Side-chain substitutions in a minibinder against a CopG family regulator

The starting design was a 66-residue minibinder modelled against a CopG family transcriptional regulator from Halorientalis, or possibly one domain of it. All structures and binding effects described here were computed and would need confirming by experiment.

Target sequence: MGIVSVSMPEDLLEEIDDIVETHDYSGRSELFREAGRKLVQEFREPSLEDRDLVAIVSALFPYDSPAVETKMTELRHTHASAVRSNSHSCICDDQGCVETFIIEGELATVSEFVRDVEATNEDVQVEYSLFPVDSIQRPTL

Starting design: GLSPRDQARVDAIIEDYISMLGENAVDGPSAEREMFLPDARRRYLVRVVKHVTPDGDEFTVTVTPQ

Backbone model:
């Protein structure tokens, strides 16, 4: 059993302690072990560096958000060469809008795009998935 | 077809998408937007697809009621 000490910003530690209390963790150590296992599992996937990737990126934001719409337009043009597909829809009840992108590029390009989407506004919720292009196989029947 | 106001809204989206897709060198990239047109009082799907041909870039534009 290994013992380590870590330092972190006080605001982050407070958020961690809130999770420990509200989700019935036995303490910080149990939470960190679970977080560490999740990261180790994620990193066991094949390296994404130096491969062509496809990213599926979704951004959800409130309806009638002109500042977000302006930044989305700027973002689309900044990354235009990587955009394979873009879709925009708003929920019928005028609750929110969804922008969906299919992006092609290397990890640096895809990571920069995702970072820019996340930076558009604090009210934007972002989800994404990454797939190496060379992992795509034809089905055999 | 569409009223001048509704057409202007659609044209702005089409021009934006053609500009953006034109920067991607590959064949087939696309963009679409579902939008409510106030004078028509219904939703329309505006879709633009880029095609790379030997004679240069071409774009397919569709505007369909939903």
């Amino acid at each position: 059993m290994g013992i380590v000490s870590v330092s972190m910003p006080e605001d982050l530690l407070e958020e961690i302690d809130d999770i420990v209390e509200t989700h019935d963790y036995s303490g910080r150590s149990e939470l960190f072990r679970e977080a560490g296992r999740k990261l180790v599992q994620e990193f066991r996937e094949p390296s994404l560096e130096d491969r062509d990737l496809v990213a599926i990126v979704s951004a959800l934001f409130p309806y009638d958000s002109p500042a977000v719409e302006t930044k989305m337009t700027e973002l689309r043009h900044t990354h235009a060469s990587a955009v394979r597909s873009n879709s925009h829809s708003c929920i019928c009840d005028d609750q929110g809008c969804v922008e969906t992108f299919i992006i092609e590029g290397e990890l640096a390009t895809v990571s920069e795009f995702v970072r820019d989407v996340e930076a558009t506004n604090e009210d934007v919720q972002v989800e994404y998935s990454l797939f190496p292009v060379d992992s795509i196989q034809r089905p055999t029947l | 077809g569409l009223s001048p106001r509704d057409q202007a809204r659609v044209d702005a989206i089409i021009e934006d998408y053609i500009s953006m897709l034109g920067e991607n060198a590959v064949d087939g990239p696309s963009a679409e937007r579902e939008m409510f047109l106030p004078d028509a009082r219904r939703r329309y799907l505006v879709r633009v697809v880029k095609h790379v041909t030997p004679d240069g870039d071409e774009f397919t534009v569709t505007v369909t009621p939903q």

The binder's first strand paired with the target's edge strand through backbone hydrogen bonds, joining Ser30, Glu32 and Glu34 to target Arg84, Asn86 and His88. Its first helix lay against a target helix, with Met20 resting on target Arg76, Ala80 and Val83. Salt bridges linked binder Asp16 to target Arg76 and binder Arg33 to target Glu69. Each step was compared with the parent sequence, meaning the best design up to that point.

In step 1, carrying M20F/V26K, the complex was predicted to be more stable than with the parent sequence. In the binder's helix, Phe20 kept the methionine's contacts and added target His77. In the following loop, Val26 had only grazed target Arg84, whereas Lys26 formed a salt bridge with target Glu104. Either the broader ring or the new charge pair could explain the gain, and both were carried forward.

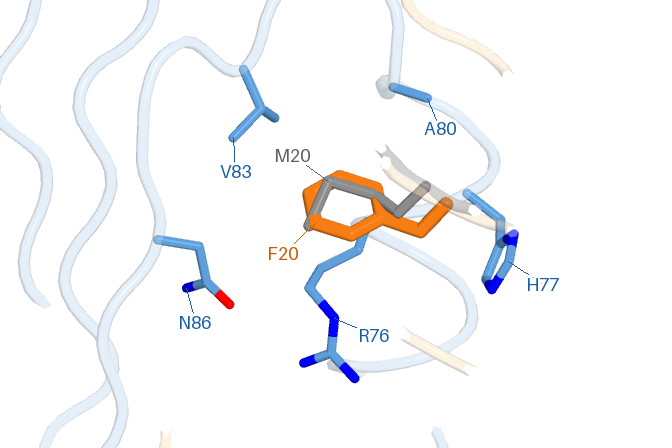
M20F beside target Arg76, His77, Ala80 and Val83, with the old side chain gray, the new one orange and target residues blue. Throughout, dashed lines are the polar contacts of just the one model drawn; a bond that most other predictions lack is treated as absent in the text.

In step 2, the Y17W/P29A variant's computed binding fell far below the parent sequence's. Helix position 17 still brushed target Arg76 but no longer Asn86, and Ala29, on the strand, met target Arg84 as proline had. Binder Asn24, however, lost its hydrogen bonds to the target backbone. A bulkier ring or the loss of proline's rigidity may have shifted the helix and loop.

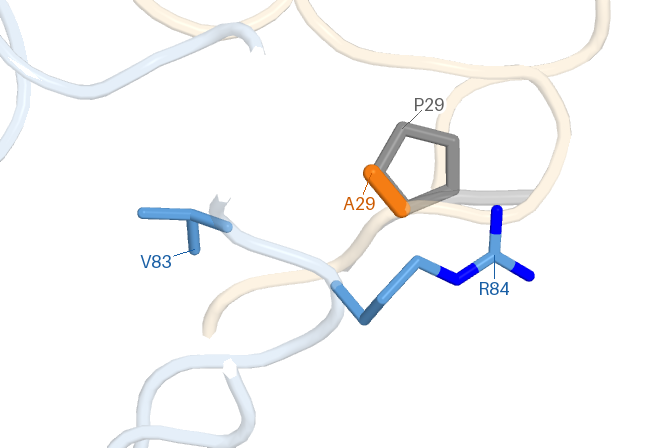
P29A with target Val83 and Arg84.

In step 3, the E23L/S30W variant looked like a better binder than the parent sequence in the prediction. Leu23 traded glutamate's hydrogen bond to target His77 for packing against it, while staying on Ala80. Trp30 preserved the strand pairing and also covered target Ser85. Both plausibly buried more surface, and the variant became the parent sequence.

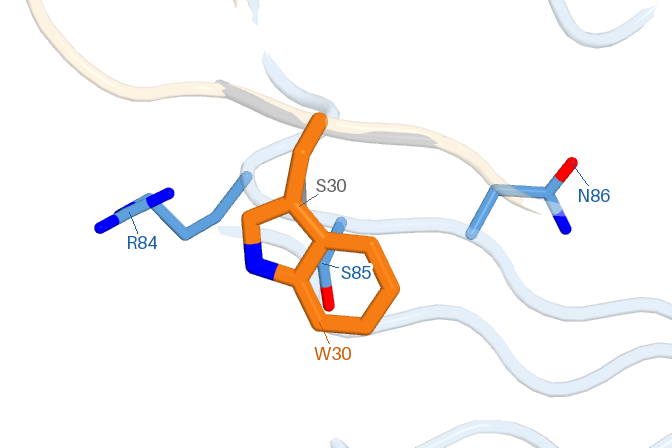
S30W with target Arg84, Ser85 and Asn86.

With A31R/E34D in step 4, the modelled complex appeared far less stable than the parent sequence's. Binder Ala31 had lightly touched target Asn86, and Glu34 had paired with target His88. The variant could not be placed reliably, so contacts offered no explanation. Arginine may have been repelled by target Arg76, and aspartate generally suits strands poorly.

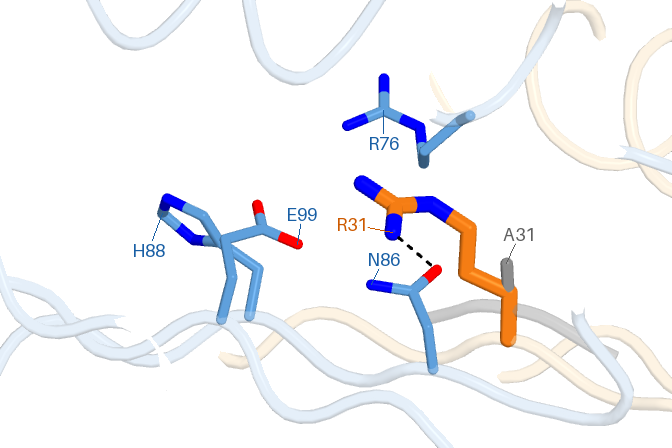
A31R with target Arg76, Asn86, His88 and Glu99.

In step 5, the L23I/K26M variant was predicted to underperform the parent sequence. Ile23 retained target Ala80 but lost His77, perhaps because it branches closer to the backbone than leucine. Met26 lay against target Arg84, but without a charge it could not keep the salt bridge to Glu104.

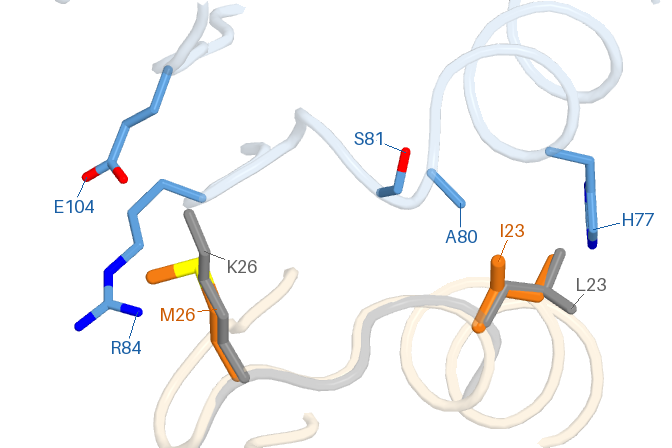
L23I/K26M with target His77, Ala80, Ser81, Arg84 and Glu104.

Step 6 introduced S19Q/R33S, which looked like a worse binder than the parent sequence in the model. Gln19 leaned on target His77 where serine had hydrogen-bonded to it. On the strand, Arg33 had both paired with target Glu69 and packed and hydrogen-bonded against His88. The short Ser33 scarcely reached His88, which seemed the larger sacrifice.

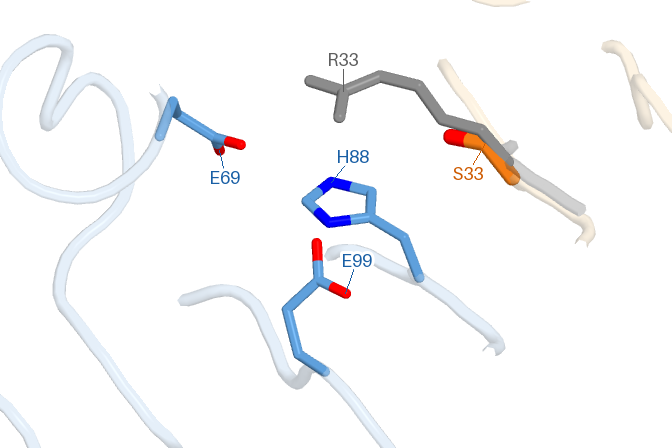
R33S with target Glu69, His88 and Glu99.

In step 7, carrying K26H/R33Y, the complex was computed to be less stable than with the parent sequence. His26 gave up target Glu104 and only skimmed Ser81. Tyr33 kept both kinds of contact with target His88 and hydrogen-bonded to Glu69. Two salt bridges were nevertheless gone, suggesting that neutral polar groups were incomplete replacements for positive charge.

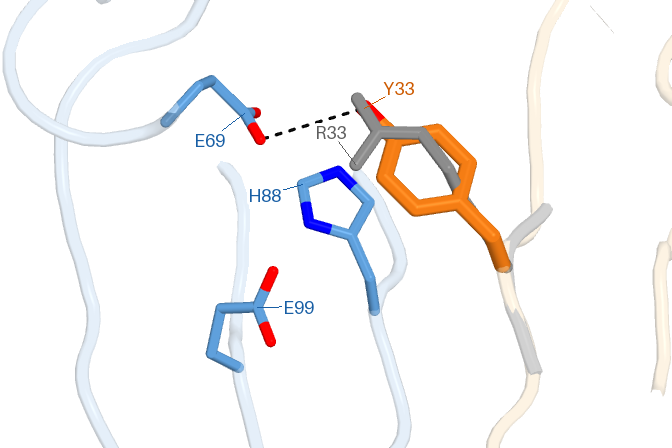
R33Y with target Glu69, His88 and Glu99.

In step 8, the R33Q/E34Y variant's predicted binding lagged far behind the parent sequence's. Gln33 still lay on target His88 but lost the hydrogen bond to it and the bridge to Glu69. Tyr34 maintained the backbone pairing and added contact with target Ser89, which apparently did not compensate. Binder Gly28 also lost a backbone hydrogen bond to target Arg84, as it had in the previous two steps.

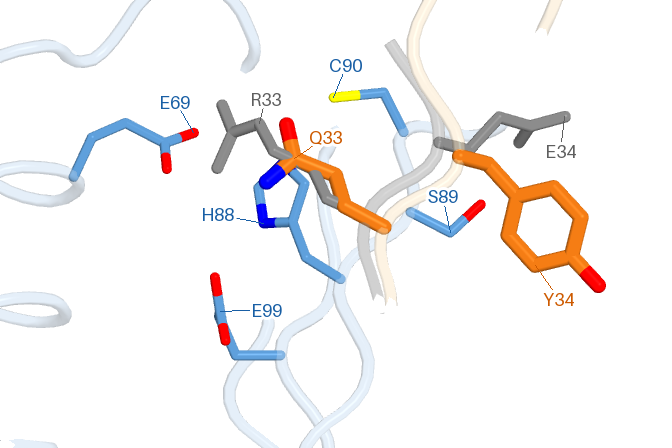
R33Q/E34Y with target Glu69, His88, Ser89, Cys90 and Glu99.

The K26E/R33P variant of step 9 was predicted to be a far worse binder than the parent sequence. No dependable arrangement of the complex emerged, leaving only chemical inference. Glu26 would bring a like charge toward target Glu104, while Pro33 would remove the partner of target Glu69 and probably distort the binder's pairing strand.

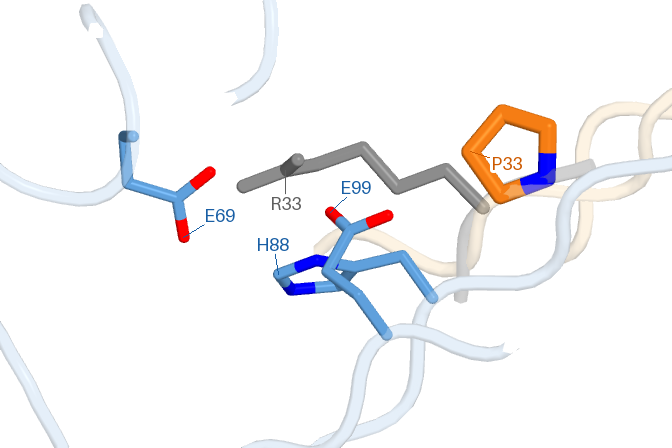
R33P, laid onto the earlier design's pose, with target Glu69, His88 and Glu99.

With W30S/R33I in step 10, the predicted complex was less stable than the parent sequence's. Restoring serine at position 30 kept the backbone bonds but uncovered target Ser85. Ile33 packed against target His88, yet its hydrocarbon side chain could supply neither the hydrogen bond nor the charge pair with Glu69. Either loss may have mattered.

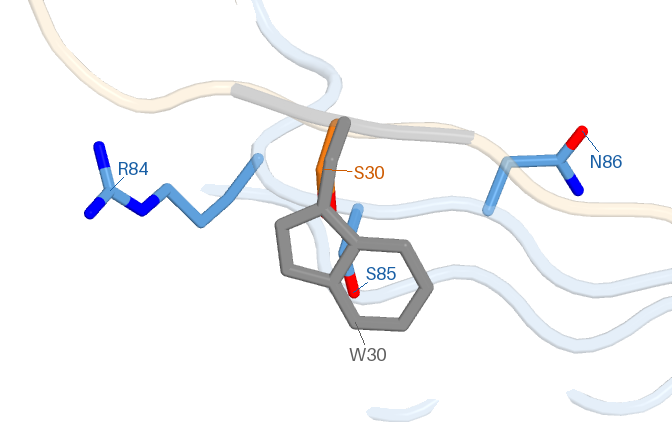
W30S with target Arg84, Ser85 and Asn86.

In step 11, the Y17W/E34K variant's modelled binding fell far short of the parent sequence's. Tyr17 by now packed against target Arg76, whereas Trp17 made only glancing contact. Lys34 kept the backbone bond to target His88, but neighbouring Arg33 lost its hydrogen bond to that residue. Tryptophan at position 17 had now accompanied two large setbacks, though never alone.

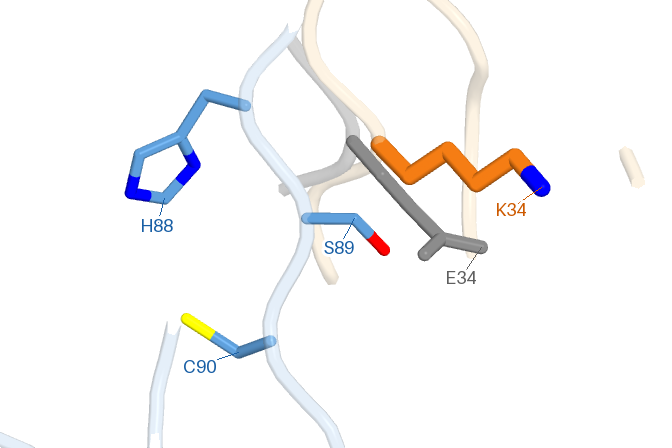
E34K with target His88, Ser89 and Cys90.

In step 12, the A31Y/V52A variant was computed to be a better binder than the parent sequence. Where alanine had hardly reached target Asn86, Tyr31 packed against Arg76, Val83 and Asn86, spanning the target's helix and strand. Binder Phe20 in turn gave up Arg76 and Val83. Position 52, on the binder's second strand, had no lasting target contact before or after, so tyrosine was the likelier contributor. Both substitutions were carried forward.

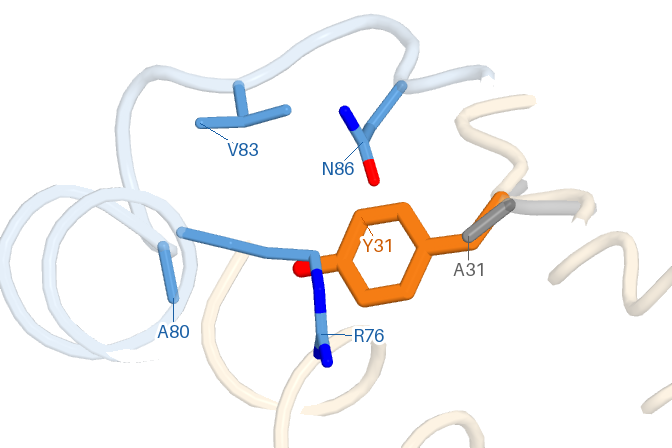
A31Y with target Arg76, Ala80, Val83 and Asn86.

In step 13, carrying K26P/P29V, the modelled complex appeared far less stable than with the parent sequence. Pro26 exchanged the salt bridge to target Glu104 for contact with Arg84, which Val29 also touched, as proline had. Binder Phe20 and Leu23 came off target Ala80, and Asn24 off Ser81. Relocating the proline may have reshaped the loop and displaced the helix.

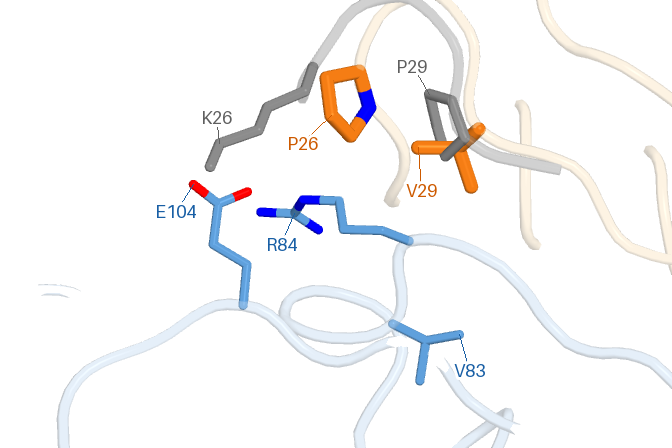
K26P/P29V with target Val83, Arg84 and Glu104.

In step 14, the W30Y/E32R variant was predicted to underperform the parent sequence by a wide margin. Binder Trp30 had covered target Ser85, and Glu32 had packed against and hydrogen-bonded to target Ser87. The variant's placement was too uncertain to show what replaced these contacts. A smaller ring and a reversed charge in the pairing strand were both possible causes.

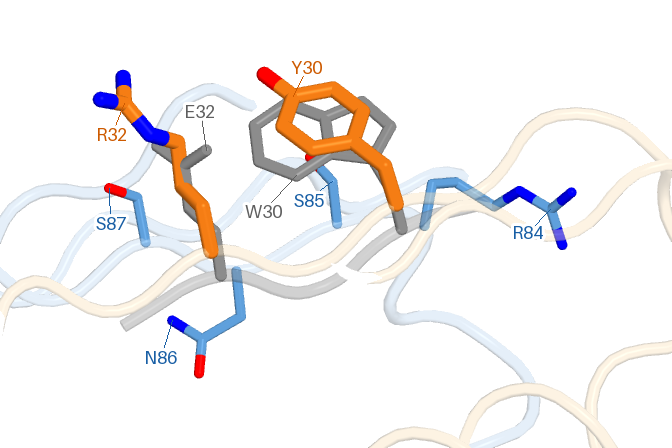
W30Y/E32R with target Arg84, Ser85, Asn86 and Ser87.

The L23K/E32K variant of step 15 looked like a far worse binder than the parent sequence in the prediction. Again no trustworthy binding geometry was found. Lys23 would put a charge where leucine had met the nonpolar target Ala80, and Lys32 would remove the carboxylate beside target Ser87. The shared result with step 14 hinted that position 32 disfavored positive charge.

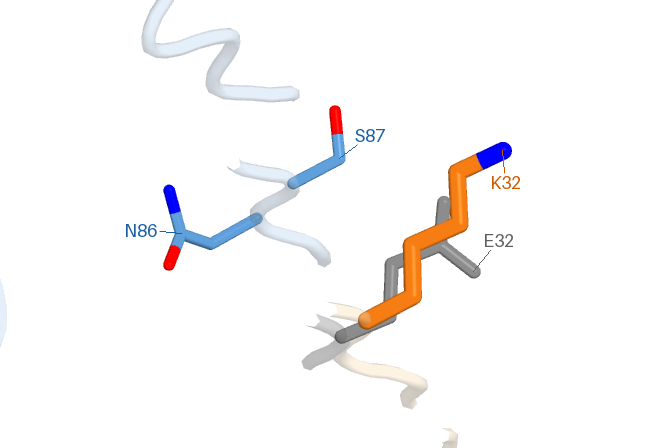
E32K with target Asn86 and Ser87.

With F20M/Y31A in step 16, the computed complex was far less stable than the parent sequence's. Both positions reverted to their starting residues. Met20 regained target Arg76 and Val83 but lost Ala80, Ala31 retained only a faint contact with target Asn86, and binder Tyr17 slipped off Arg76. The smaller side chains probably left this patch underfilled.

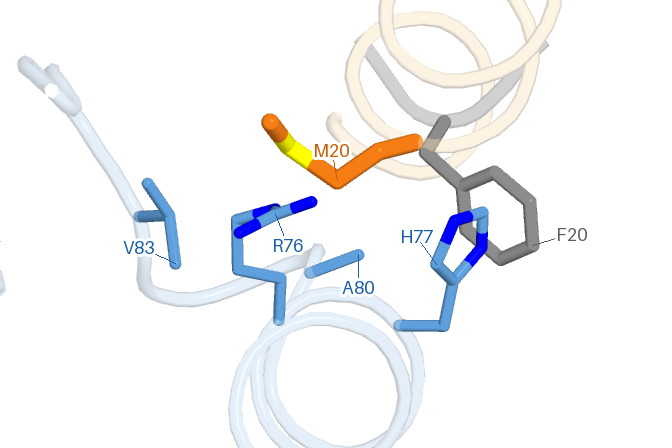
F20M with target Arg76, His77, Ala80 and Val83.

In step 17, the D16E/E34D variant's predicted binding was far poorer than the parent sequence's. The longer Glu16 kept the salt bridge to target Arg76 but hydrogen-bonded to Thr73 instead of His77. Asp34 matched glutamate's contacts with target His88 and Ser89. Elsewhere, binder Phe20 moved from Ala80 to Arg76, and binder Arg33 came close to that like-charged residue. These shifts may explain how two conservative substitutions cost so much.

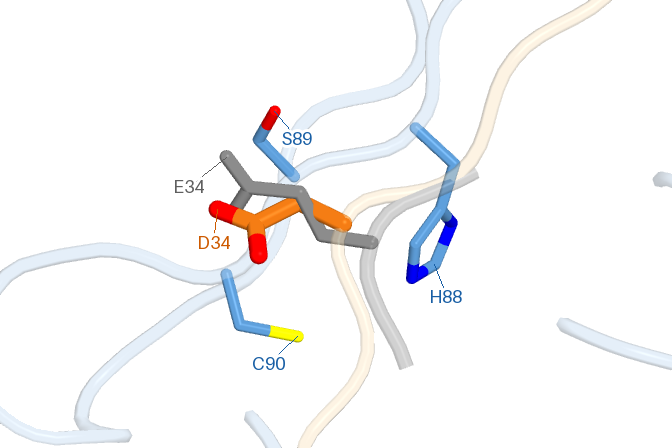
E34D with target His88, Ser89 and Cys90.

The best design was therefore that of step 12, carrying M20F/E23L/V26K/S30W/A31Y/V52A. It had a confidently modelled interface and was predicted to bind far better than the starting design.

Final design: GLSPRDQARVDAIIEDYISFLGLNAKDGPWYEREMFLPDARRRYLVRVVKHATPDGDEFTVTVTPQ

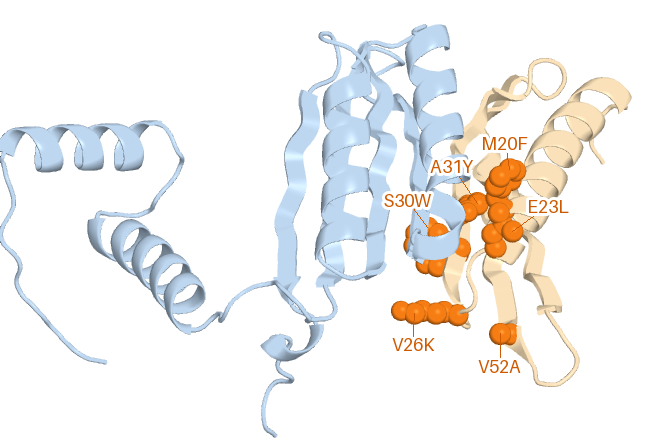
The final complex, with the target pale blue, the binder pale orange and side chains that differ from the start as orange spheres.

The predictions favored a binder that paired its strand with target Arg84, Asn86 and His88 and filled the adjoining surface with large, uncharged side chains. Binder Phe20 and Leu23 covered target Ala80, Trp30 lay over Ser85, and Tyr31 spanned Arg76, Val83 and Asn86. Around them, the favored design held complementary charges: binder Asp16 against target Arg76, Lys26 against Glu104, Arg33 against Glu69 and Arg43 against Asp94. It also kept Tyr17, Pro29, Glu32 and Glu34.

Because substitutions always came in pairs, individual effects remained inferences. On that basis, the predictions argued against removing the positive charge at binder position 26 or 33, adding one at 23, 31 or 32, and shrinking the rings at 20 and 31. They also disfavored tryptophan at 17, proline at 26 or 33, and replacing Pro29 or Glu34.